# Mutating a minibinder against a bacterial DNA repair protein

The target is a bacterial methylated-DNA--protein-cysteine methyltransferase: MFYFCKYQFENISLYLVATETHLINIQFTQPQKALLQTTELLSMATIQLDEYFQGKRTTFSLPFKLTGTPFQLAVWKELQNIPYGQTTSYKEIAQKINKPKAYRAVGMANNKNPLPIIIPCHRVIGSNGKLIGYAGGLKLKNYLLELEQSHTNF

The starting design is a 79-residue minibinder: QSPTAFSEETQELLAELIAALRRFRREGRDEDAEEAVRLAVHLYRERGVPEADVRALIRVVLPPEKYEDIARRVERAEQ

In silico complex, binder last:
Amino acid sequence: MFYFCKYQFENISLYLVATETHLINIQFTQPQKALLQTTELLSMATIQLDEYFQGKRTTFSLPFKLTGTPFQLAVWKELQNIPYGQTTSYKEIAQKINKPKAYRAVGMANNKNPLPIIIPCHRVIGSNGKLIGYAGGLKLKNYLLELEQSHTNF
Amino acid sequence: QSPTAFSEETQELLAELIAALRRFRREGRDEDAEEAVRLAVHLYRERGVPEADVRALIRVVLPPEKYEDIARRVERAEQ
Repeated sequence: MFYFCKYQFENISLYLVATETHLINIQFTQPQKALLQTTELLSMATIQLDEYFQGKRTTFSLPFKLTGTPFQLAVWKELQNIPYGQTTSYKEIAQKINKPKAYRAVGMANNKNPLPIIIPCHRVIGSNGKLIGYAGGLKLKNYLLELEQSHTNF
Repeated sequence: QSPTAFSEETQELLAELIAALRRFRREGRDEDAEEAVRLAVHLYRERGVPEADVRALIRVVLPPEKYEDIARRVERAEQ
């Protein structure tokens, strides 16, 4: 059984989708085959997202389950290694998954990330520093990057 | 500097903790409480999950009296 809740922080609206024990998806439109019910896991996810958007949280302690092609899973796993407040390039991700010529495909997989924010697809940018794409839009991508950079101690 | 998310094994242990806590809430069984305690302690001692996050998870799942029971068991297990 899938459950969902709507998460709101200022002008940012998300739908969180989970089973009883695993987060499945963070999406920008209402899910069609899930029950509107804030379960314990979804409640924990909203607490951690509040802390993240307040700049108080840099990592998430939430169980999730990813479904995708082997290539997508490899990309999404590598995204999880990008530290808070830092960025990397599509090319560097492609190199790290041993597919160095596949940087366009990395970009497509990055854009199809089922758990944005928790899996930090927003931290992947073009080699020239440009923001190329983001499932939630470039305004949100830039907002997340600025939030993290303003709360990074160096 | 910690990674953004934990390993698949650690995530499964978090899911198992949620399941054990839900069973304990429903059925009150000592073995479910002890499983939850073992998982909780293992997660913050061996897997790098912040203790505050583990305790918050327990507090979200359990009513106050059952939370206090688990919290006391965790303290004993830490000694």

The site centres on a target loop, Phe60 to Phe64, which meets the binder's N-terminal loop and first helix. Beside it, a target helix presents Glu40 and Met44 to the binder's third helix, while target Glu20, Glu40 and Arg57 provide salt bridges.

All structures and binding outcomes here are computed, not measured. Each mutant is made from the best binder so far, called the template, and compared with it.

## Ala56→Glu

Weaker or stronger: the binder with Ala56→Glu?

Neither, by prediction. In the third helix, alanine and glutamate both rest against target Met44, suggesting room for a longer side chain but little to gain. The starting design remains the template.

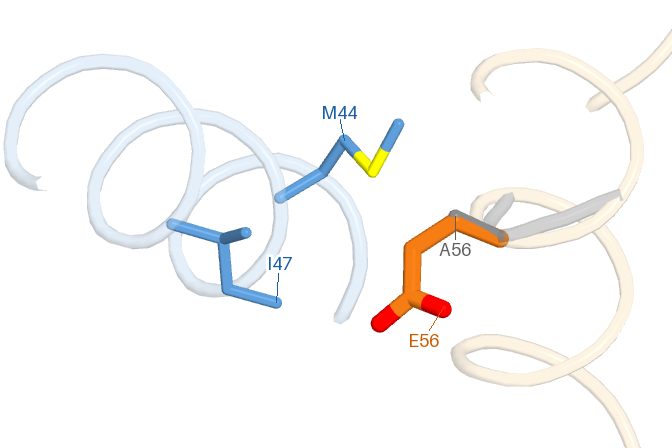
Ala56→Glu near target Met44 and Ile47, with the old side chain gray, the new one orange and target residues blue. Only one of the repeated predictions is pictured each time, with dashes for its possible hydrogen bonds; only those that persist from model to model count as bonds in the text.

## Gln1→Met + Ala15→Ile + Asp53→Glu

What's the verdict on Gln1→Met + Ala15→Ile + Asp53→Glu?

Unfavourable, with far weaker predicted binding. In the template, Gln1 grazes target Gln86, Ala15 sits against target Thr21, His22 and Pro63, and Asp53 bonds with target Arg57 and Ser61. The mutant cannot be placed reliably. Larger side chains at 15 and 53 may crowd the interface, but no single mutation can be blamed.

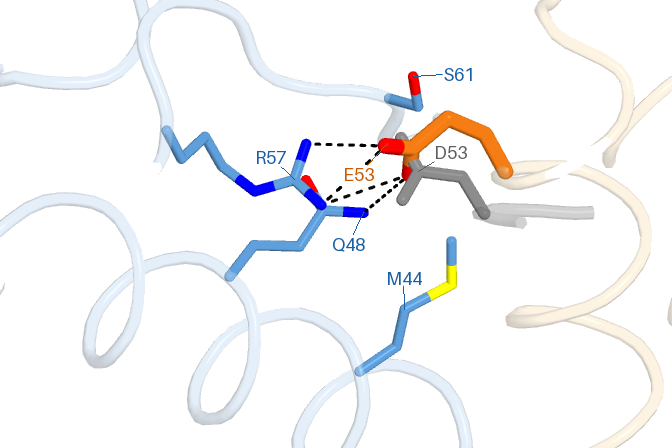
Asp53→Glu with target Met44, Gln48, Arg57 and Ser61.

## Gln11→Ile + Ala19→Leu + Asp53→Ala

Is the Gln11→Ile + Ala19→Leu + Asp53→Ala mutant a weaker or stronger partner for the target?

Far weaker, the prediction suggests, and its position on the target is uncertain. The template's Gln11 hydrogen-bonds to the backbone of target Phe64, while Ala19 only brushes target Thr21. Isoleucine cannot make that hydrogen bond, nor can alanine keep Asp53's salt bridge, so lost polar contacts are a plausible cause.

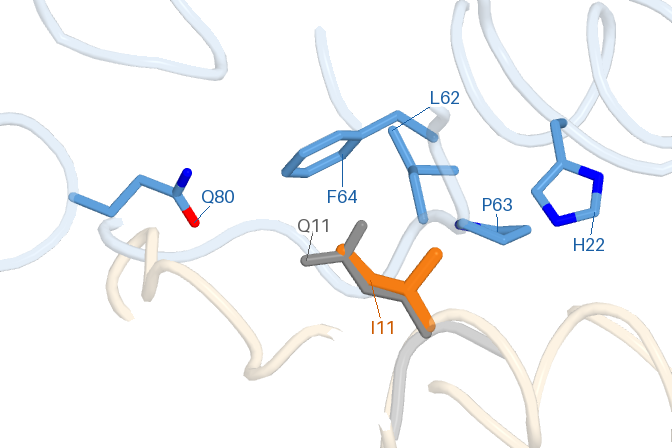
Gln11→Ile, laid onto the template's pose, near target His22, Pro63 and Phe64.

## Ala5→Val + Asp30→Glu + Arg45→Lys

Can I make Ala5→Val + Asp30→Glu + Arg45→Lys without losing binding?

Yes, binding is expected to improve. In the binder's N-terminal loop, Ala5 reaches only target Gln80, whereas valine also meets the hydrophobic target residues Phe64 and Ile118. Binder Pro3 and Phe6 pick up contacts with target Thr59, and binder Ile18 trades target Thr21 and Pro63 for Leu41.

Positions 30 and 45, in the second helix, make no lasting target contact before or after. Valine is therefore the likeliest contributor, though it is not tested alone. All three mutations enter the template.

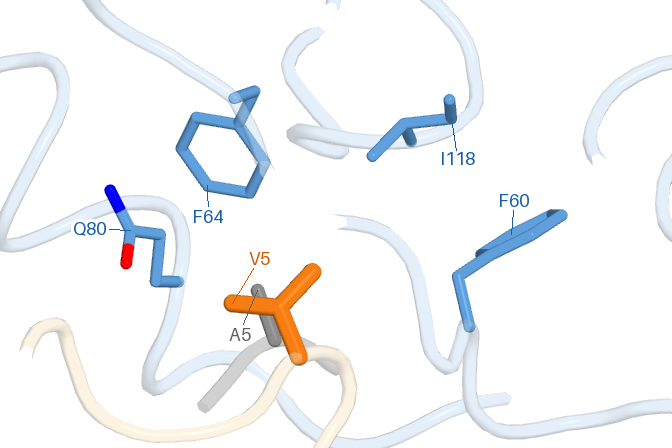
Ala5→Val among target Phe60, Phe64, Gln80 and Ile118.

## Gln11→Met + Ala15→Asn + Val61→His

Is it true that Gln11→Met + Ala15→Asn + Val61→His would leave binding unaffected?

No, predicted binding drops sharply. The template's Gln11 and Ala15 both lie against target Pro63, and its Val61 against target Glu40. Methionine gives up the amide that bonds to target Phe64, and the other mutations put larger, polar groups at packing positions. Any could matter, but there is no trustworthy pose to tell them apart.

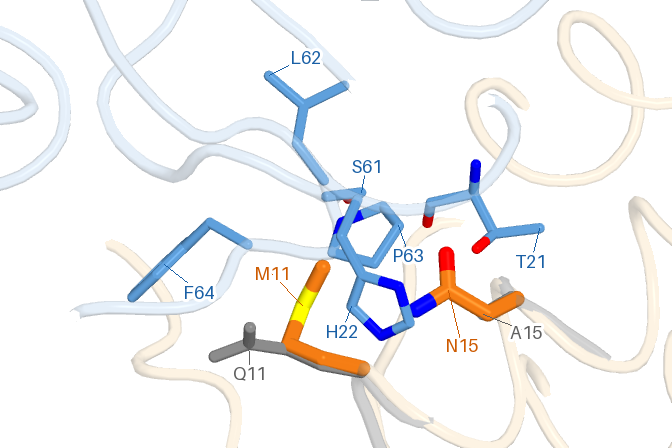
Gln11→Met + Ala15→Asn, laid onto the template's pose, near target Thr21, His22, Pro63 and Phe64.

## Val5→Met + Phe6→Thr + Arg22→Gln

Would Val5→Met + Phe6→Thr + Arg22→Gln hurt the binder's grip?

Yes, modelled binding weakens. Methionine leaves valine's niche for target Asn81, threonine loses the ring's packing along target Thr59 to Ser61, and glutamine cannot form arginine's salt bridges to target Glu20 and Glu40. Binder Thr4 also loses its hold. The cost may be shared among these changes.

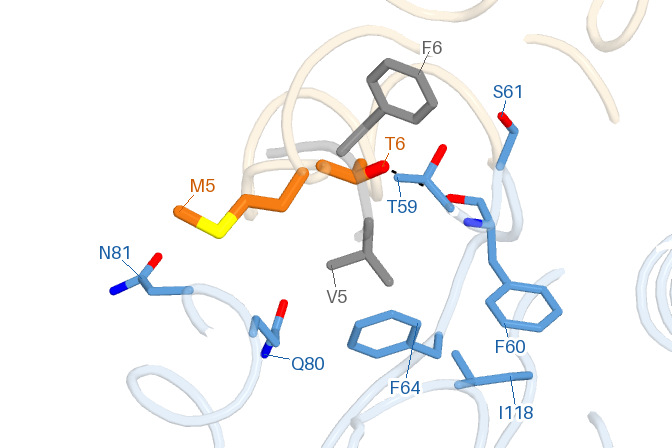
Val5→Met + Phe6→Thr near target Thr59 to Ser61, Phe64, Gln80, Asn81 and Ile118.

## Ala19→Val

Weaker or stronger: the binder carrying Ala19→Val?

Stronger, by prediction. In this template, Ala19 of the first helix has no steady partner, and valine only skims target Thr21. So faint a contact does not really explain the gain. Val19 joins the template.

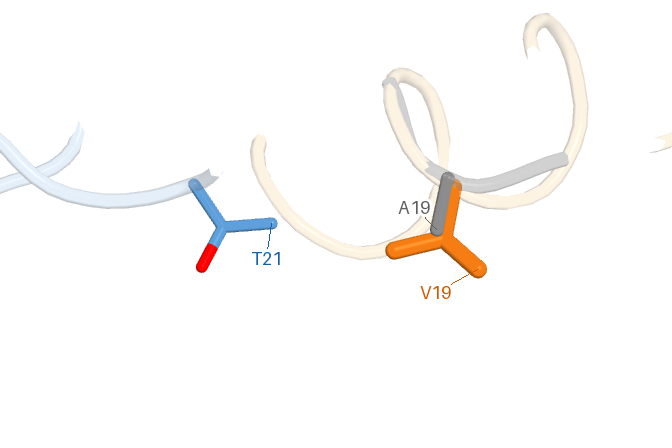
Ala19→Val beside target Thr21.

## Asp53→Glu

What's the verdict on Asp53→Glu alone?

Unfavourable: computed binding is far weaker. Aspartate, in the third helix, forms a salt bridge with target Arg57 and both hydrogen-bonds to and nestles against target Ser61. Glutamate keeps those bonds, stays near the like-charged target Glu51 and adds a hydrogen bond to target Gln48. However, the packing on Ser61 goes, and binder Leu14 loses target Leu62. The extra methylene probably disturbs a close fit, even though the charge is conserved.

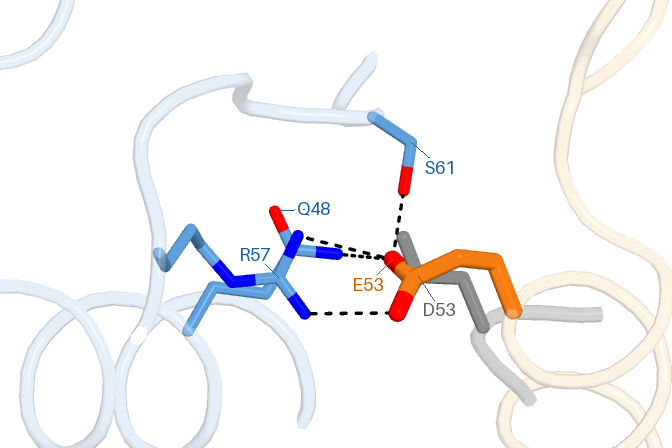
Asp53→Glu with target Gln48, Arg57 and Ser61.

## Ala56→Glu on the updated template

Is the Ala56→Glu mutant now a weaker or stronger partner?

Apparently neither, as predicted binding is about the same. Glutamate keeps alanine's contact with target Met44 and extends to target Ile47 without evident benefit. The template keeps Ala56.

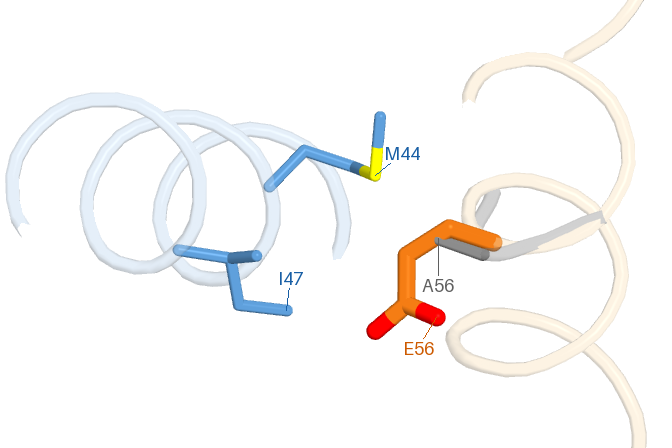
Ala56→Glu beside target Met44 and Ile47.

## Ser2→Pro

Can I introduce Ser2→Pro without worrying about binding?

Yes, binding is expected to hold steady. Serine brushes target Thr59, and proline brushes both that residue and target Thr58. This part of the binder's loop seems too peripheral for the swap to matter. Ser2 stays.

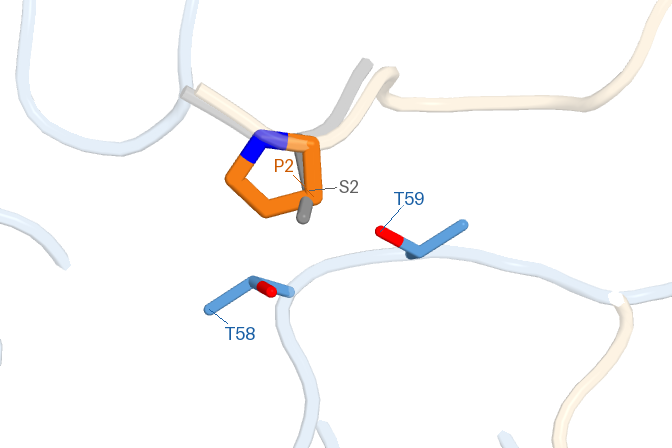
Ser2→Pro near target Thr58 and Thr59.

## Ser2→Pro + Leu14→Met + Ala56→Glu

Is it true that Ser2→Pro + Leu14→Met + Ala56→Glu would leave binding unaffected?

Yes, essentially, according to the prediction. Pro2 and Glu56 make the same contacts as they do singly. In the first helix, methionine covers target Ser61, Leu62 and Pro63 just as leucine does, as befits a similar hydrophobic side chain. Binder Ala15 and Val60 lose target Pro63 and Met44, respectively, at no apparent net cost. The template is unchanged.

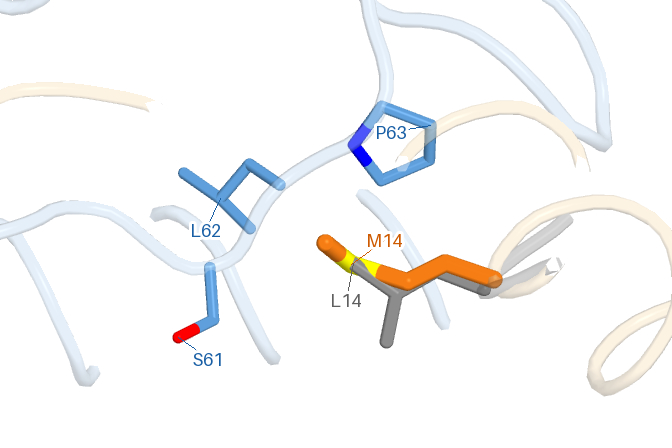
Leu14→Met against target Ser61, Leu62 and Pro63.

## Pro3→Ser + Phe6→Tyr + Leu57→Ile

Would Pro3→Ser + Phe6→Tyr + Leu57→Ile loosen the binder's hold?

Yes, it is predicted to. Each new residue keeps its predecessor's target partners: Thr59 for serine, Thr59 to Ser61 for tyrosine and Met44 for isoleucine. The losses lie next door, where binder Thr4 leaves target Pro120 and Arg123, and binder Val5 leaves target Ile118. Removing proline's stiffness or adding tyrosine's hydroxyl may shift the loop, though a role for isoleucine cannot be excluded.

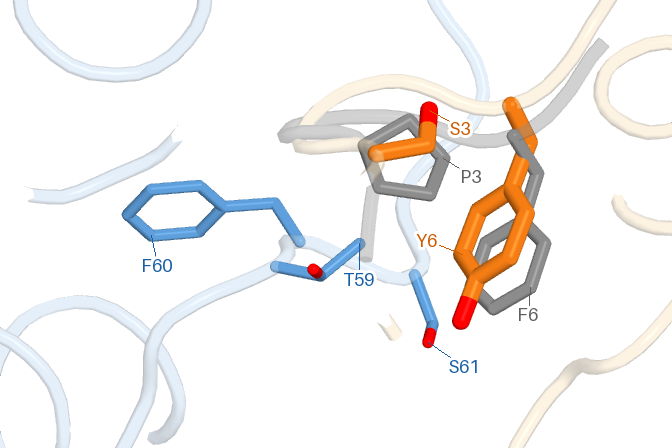
Phe6→Tyr + Pro3→Ser along target Thr59, Phe60 and Ser61.

## Val5→Ala + Leu14→Met + Glu30→Asp

Weaker or stronger: the binder with Val5→Ala + Leu14→Met + Glu30→Asp?

Weaker, as modelled. Alanine keeps target Gln80 but falls short of target Phe64 and Ile118, and neighbouring binder residues lose hydrogen bonds to target Thr59 and Phe60. Met14 retains leucine's contacts and position 30 still has no steady partner, so losing valine is the likeliest cause.

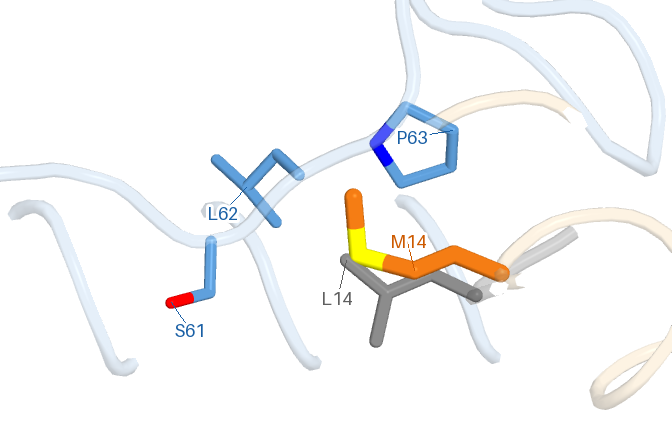
Leu14→Met beside target Ser61, Leu62 and Pro63.

## Phe6→Asp

What's the verdict on Phe6→Asp?

Unfavourable, with weaker predicted binding. Phenylalanine lies along target Thr59, Phe60 and Ser61, while aspartate finds no lasting contact. Binder Pro3 and Thr4 also lose their backbone hydrogen bonds, and Thr4 leaves target Pro120. The broad ring appears to seat the surrounding loop in a way a small, charged group cannot.

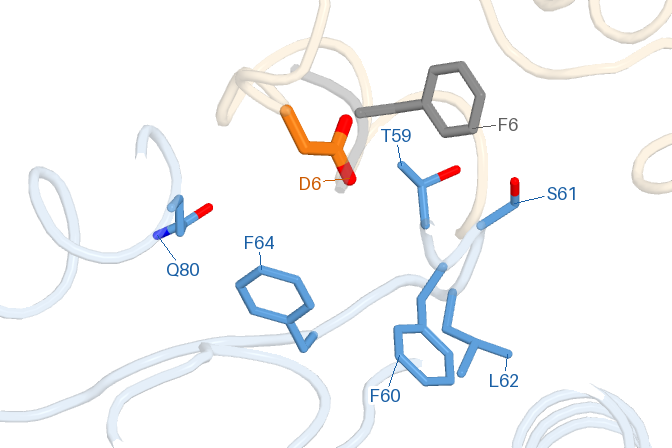
Phe6→Asp near target Thr59 to Leu62, Phe64 and Gln80.

## Leu14→Met

Does Leu14→Met alone make a weaker or stronger partner?

Neither, it appears from the prediction. Methionine again covers target Ser61 to Pro63, although binder Ala15 loses target Pro63 and binder Ile18 loses target Leu41. This supports attributing the earlier drop to Val5→Ala rather than to the accompanying methionine. The template keeps Leu14.

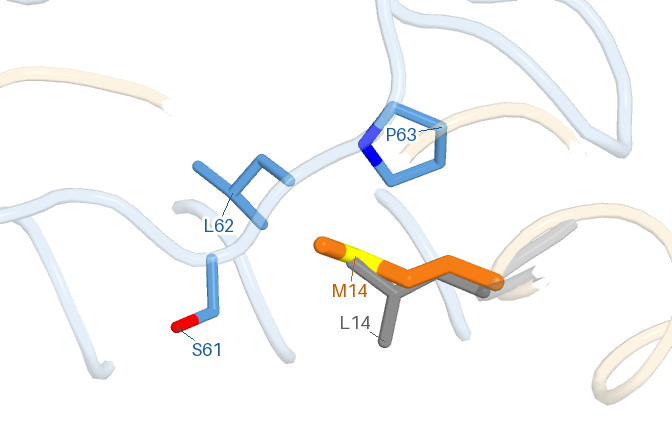
Leu14→Met with target Ser61, Leu62 and Pro63.

## Ser2→Asn + Val5→Thr + Phe6→Asn

Can I make Ser2→Asn + Val5→Thr + Phe6→Asn without giving up binding?

No, binding is expected to drop. Asn2 loses serine's light touch on target Thr59, Thr5 holds none of valine's contacts, and Asn6 merely grazes target Gln80. The backbone hydrogen bonds of binder Pro3 and Thr4 disappear too. These polar side chains probably favour water over the surfaces that valine and phenylalanine cover.

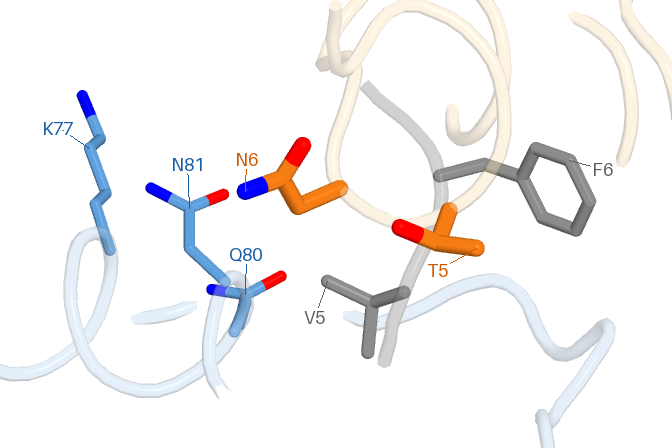
Phe6→Asn + Val5→Thr, with the template laid onto the mutant's pose, near target Lys77, Gln80 and Asn81.

## What this target wants from a binder

The best design carries Ala5→Val + Ala19→Val + Asp30→Glu + Arg45→Lys. Its interface is confidently modelled, and it is predicted to bind far better than the start.

Its sequence is: QSPTVFSEETQELLAELIVALRRFRREGREEDAEEAVRLAVHLYKERGVPEADVRALIRVVLPPEKYEDIARRVERAEQ

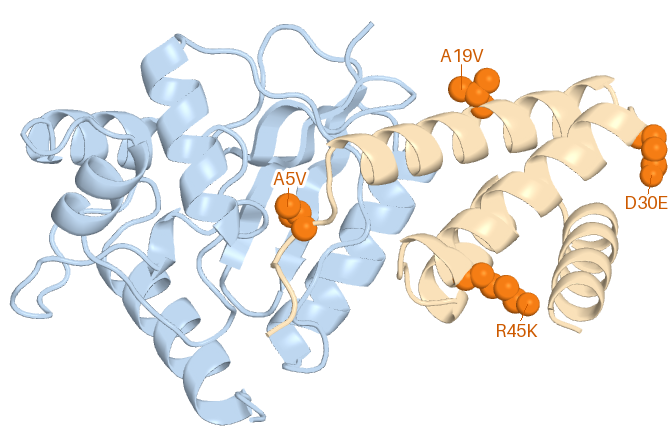
The final complex, with the target pale blue, the binder pale orange and side chains that differ from the start as orange spheres.

The predictions favour a well-seated N-terminal loop. Binder Pro3 and Thr4 hydrogen-bond through their backbones to target Thr59 and Phe60, apparently supported by a compact hydrophobic valine at 5 and a phenylalanine ring at 6.

In the first helix, they favour valine over alanine at 19, for unclear reasons, and accept leucine or methionine at 14. They also support keeping Gln11 for the backbone of target Phe64, a small Ala15 against target Pro63, and a positive Arg22 for target Glu20 and Glu40, although these binder positions change only in combinations. In the third helix, they favour the short, acidic Asp53 facing target Arg57 and Ser61, while position 56 takes alanine or glutamate.

The changes to avoid, on these predictions, are lengthening Asp53 to glutamate, putting a small polar or charged residue at 6 and, less certainly, making the side chain at 5 smaller, longer or more polar.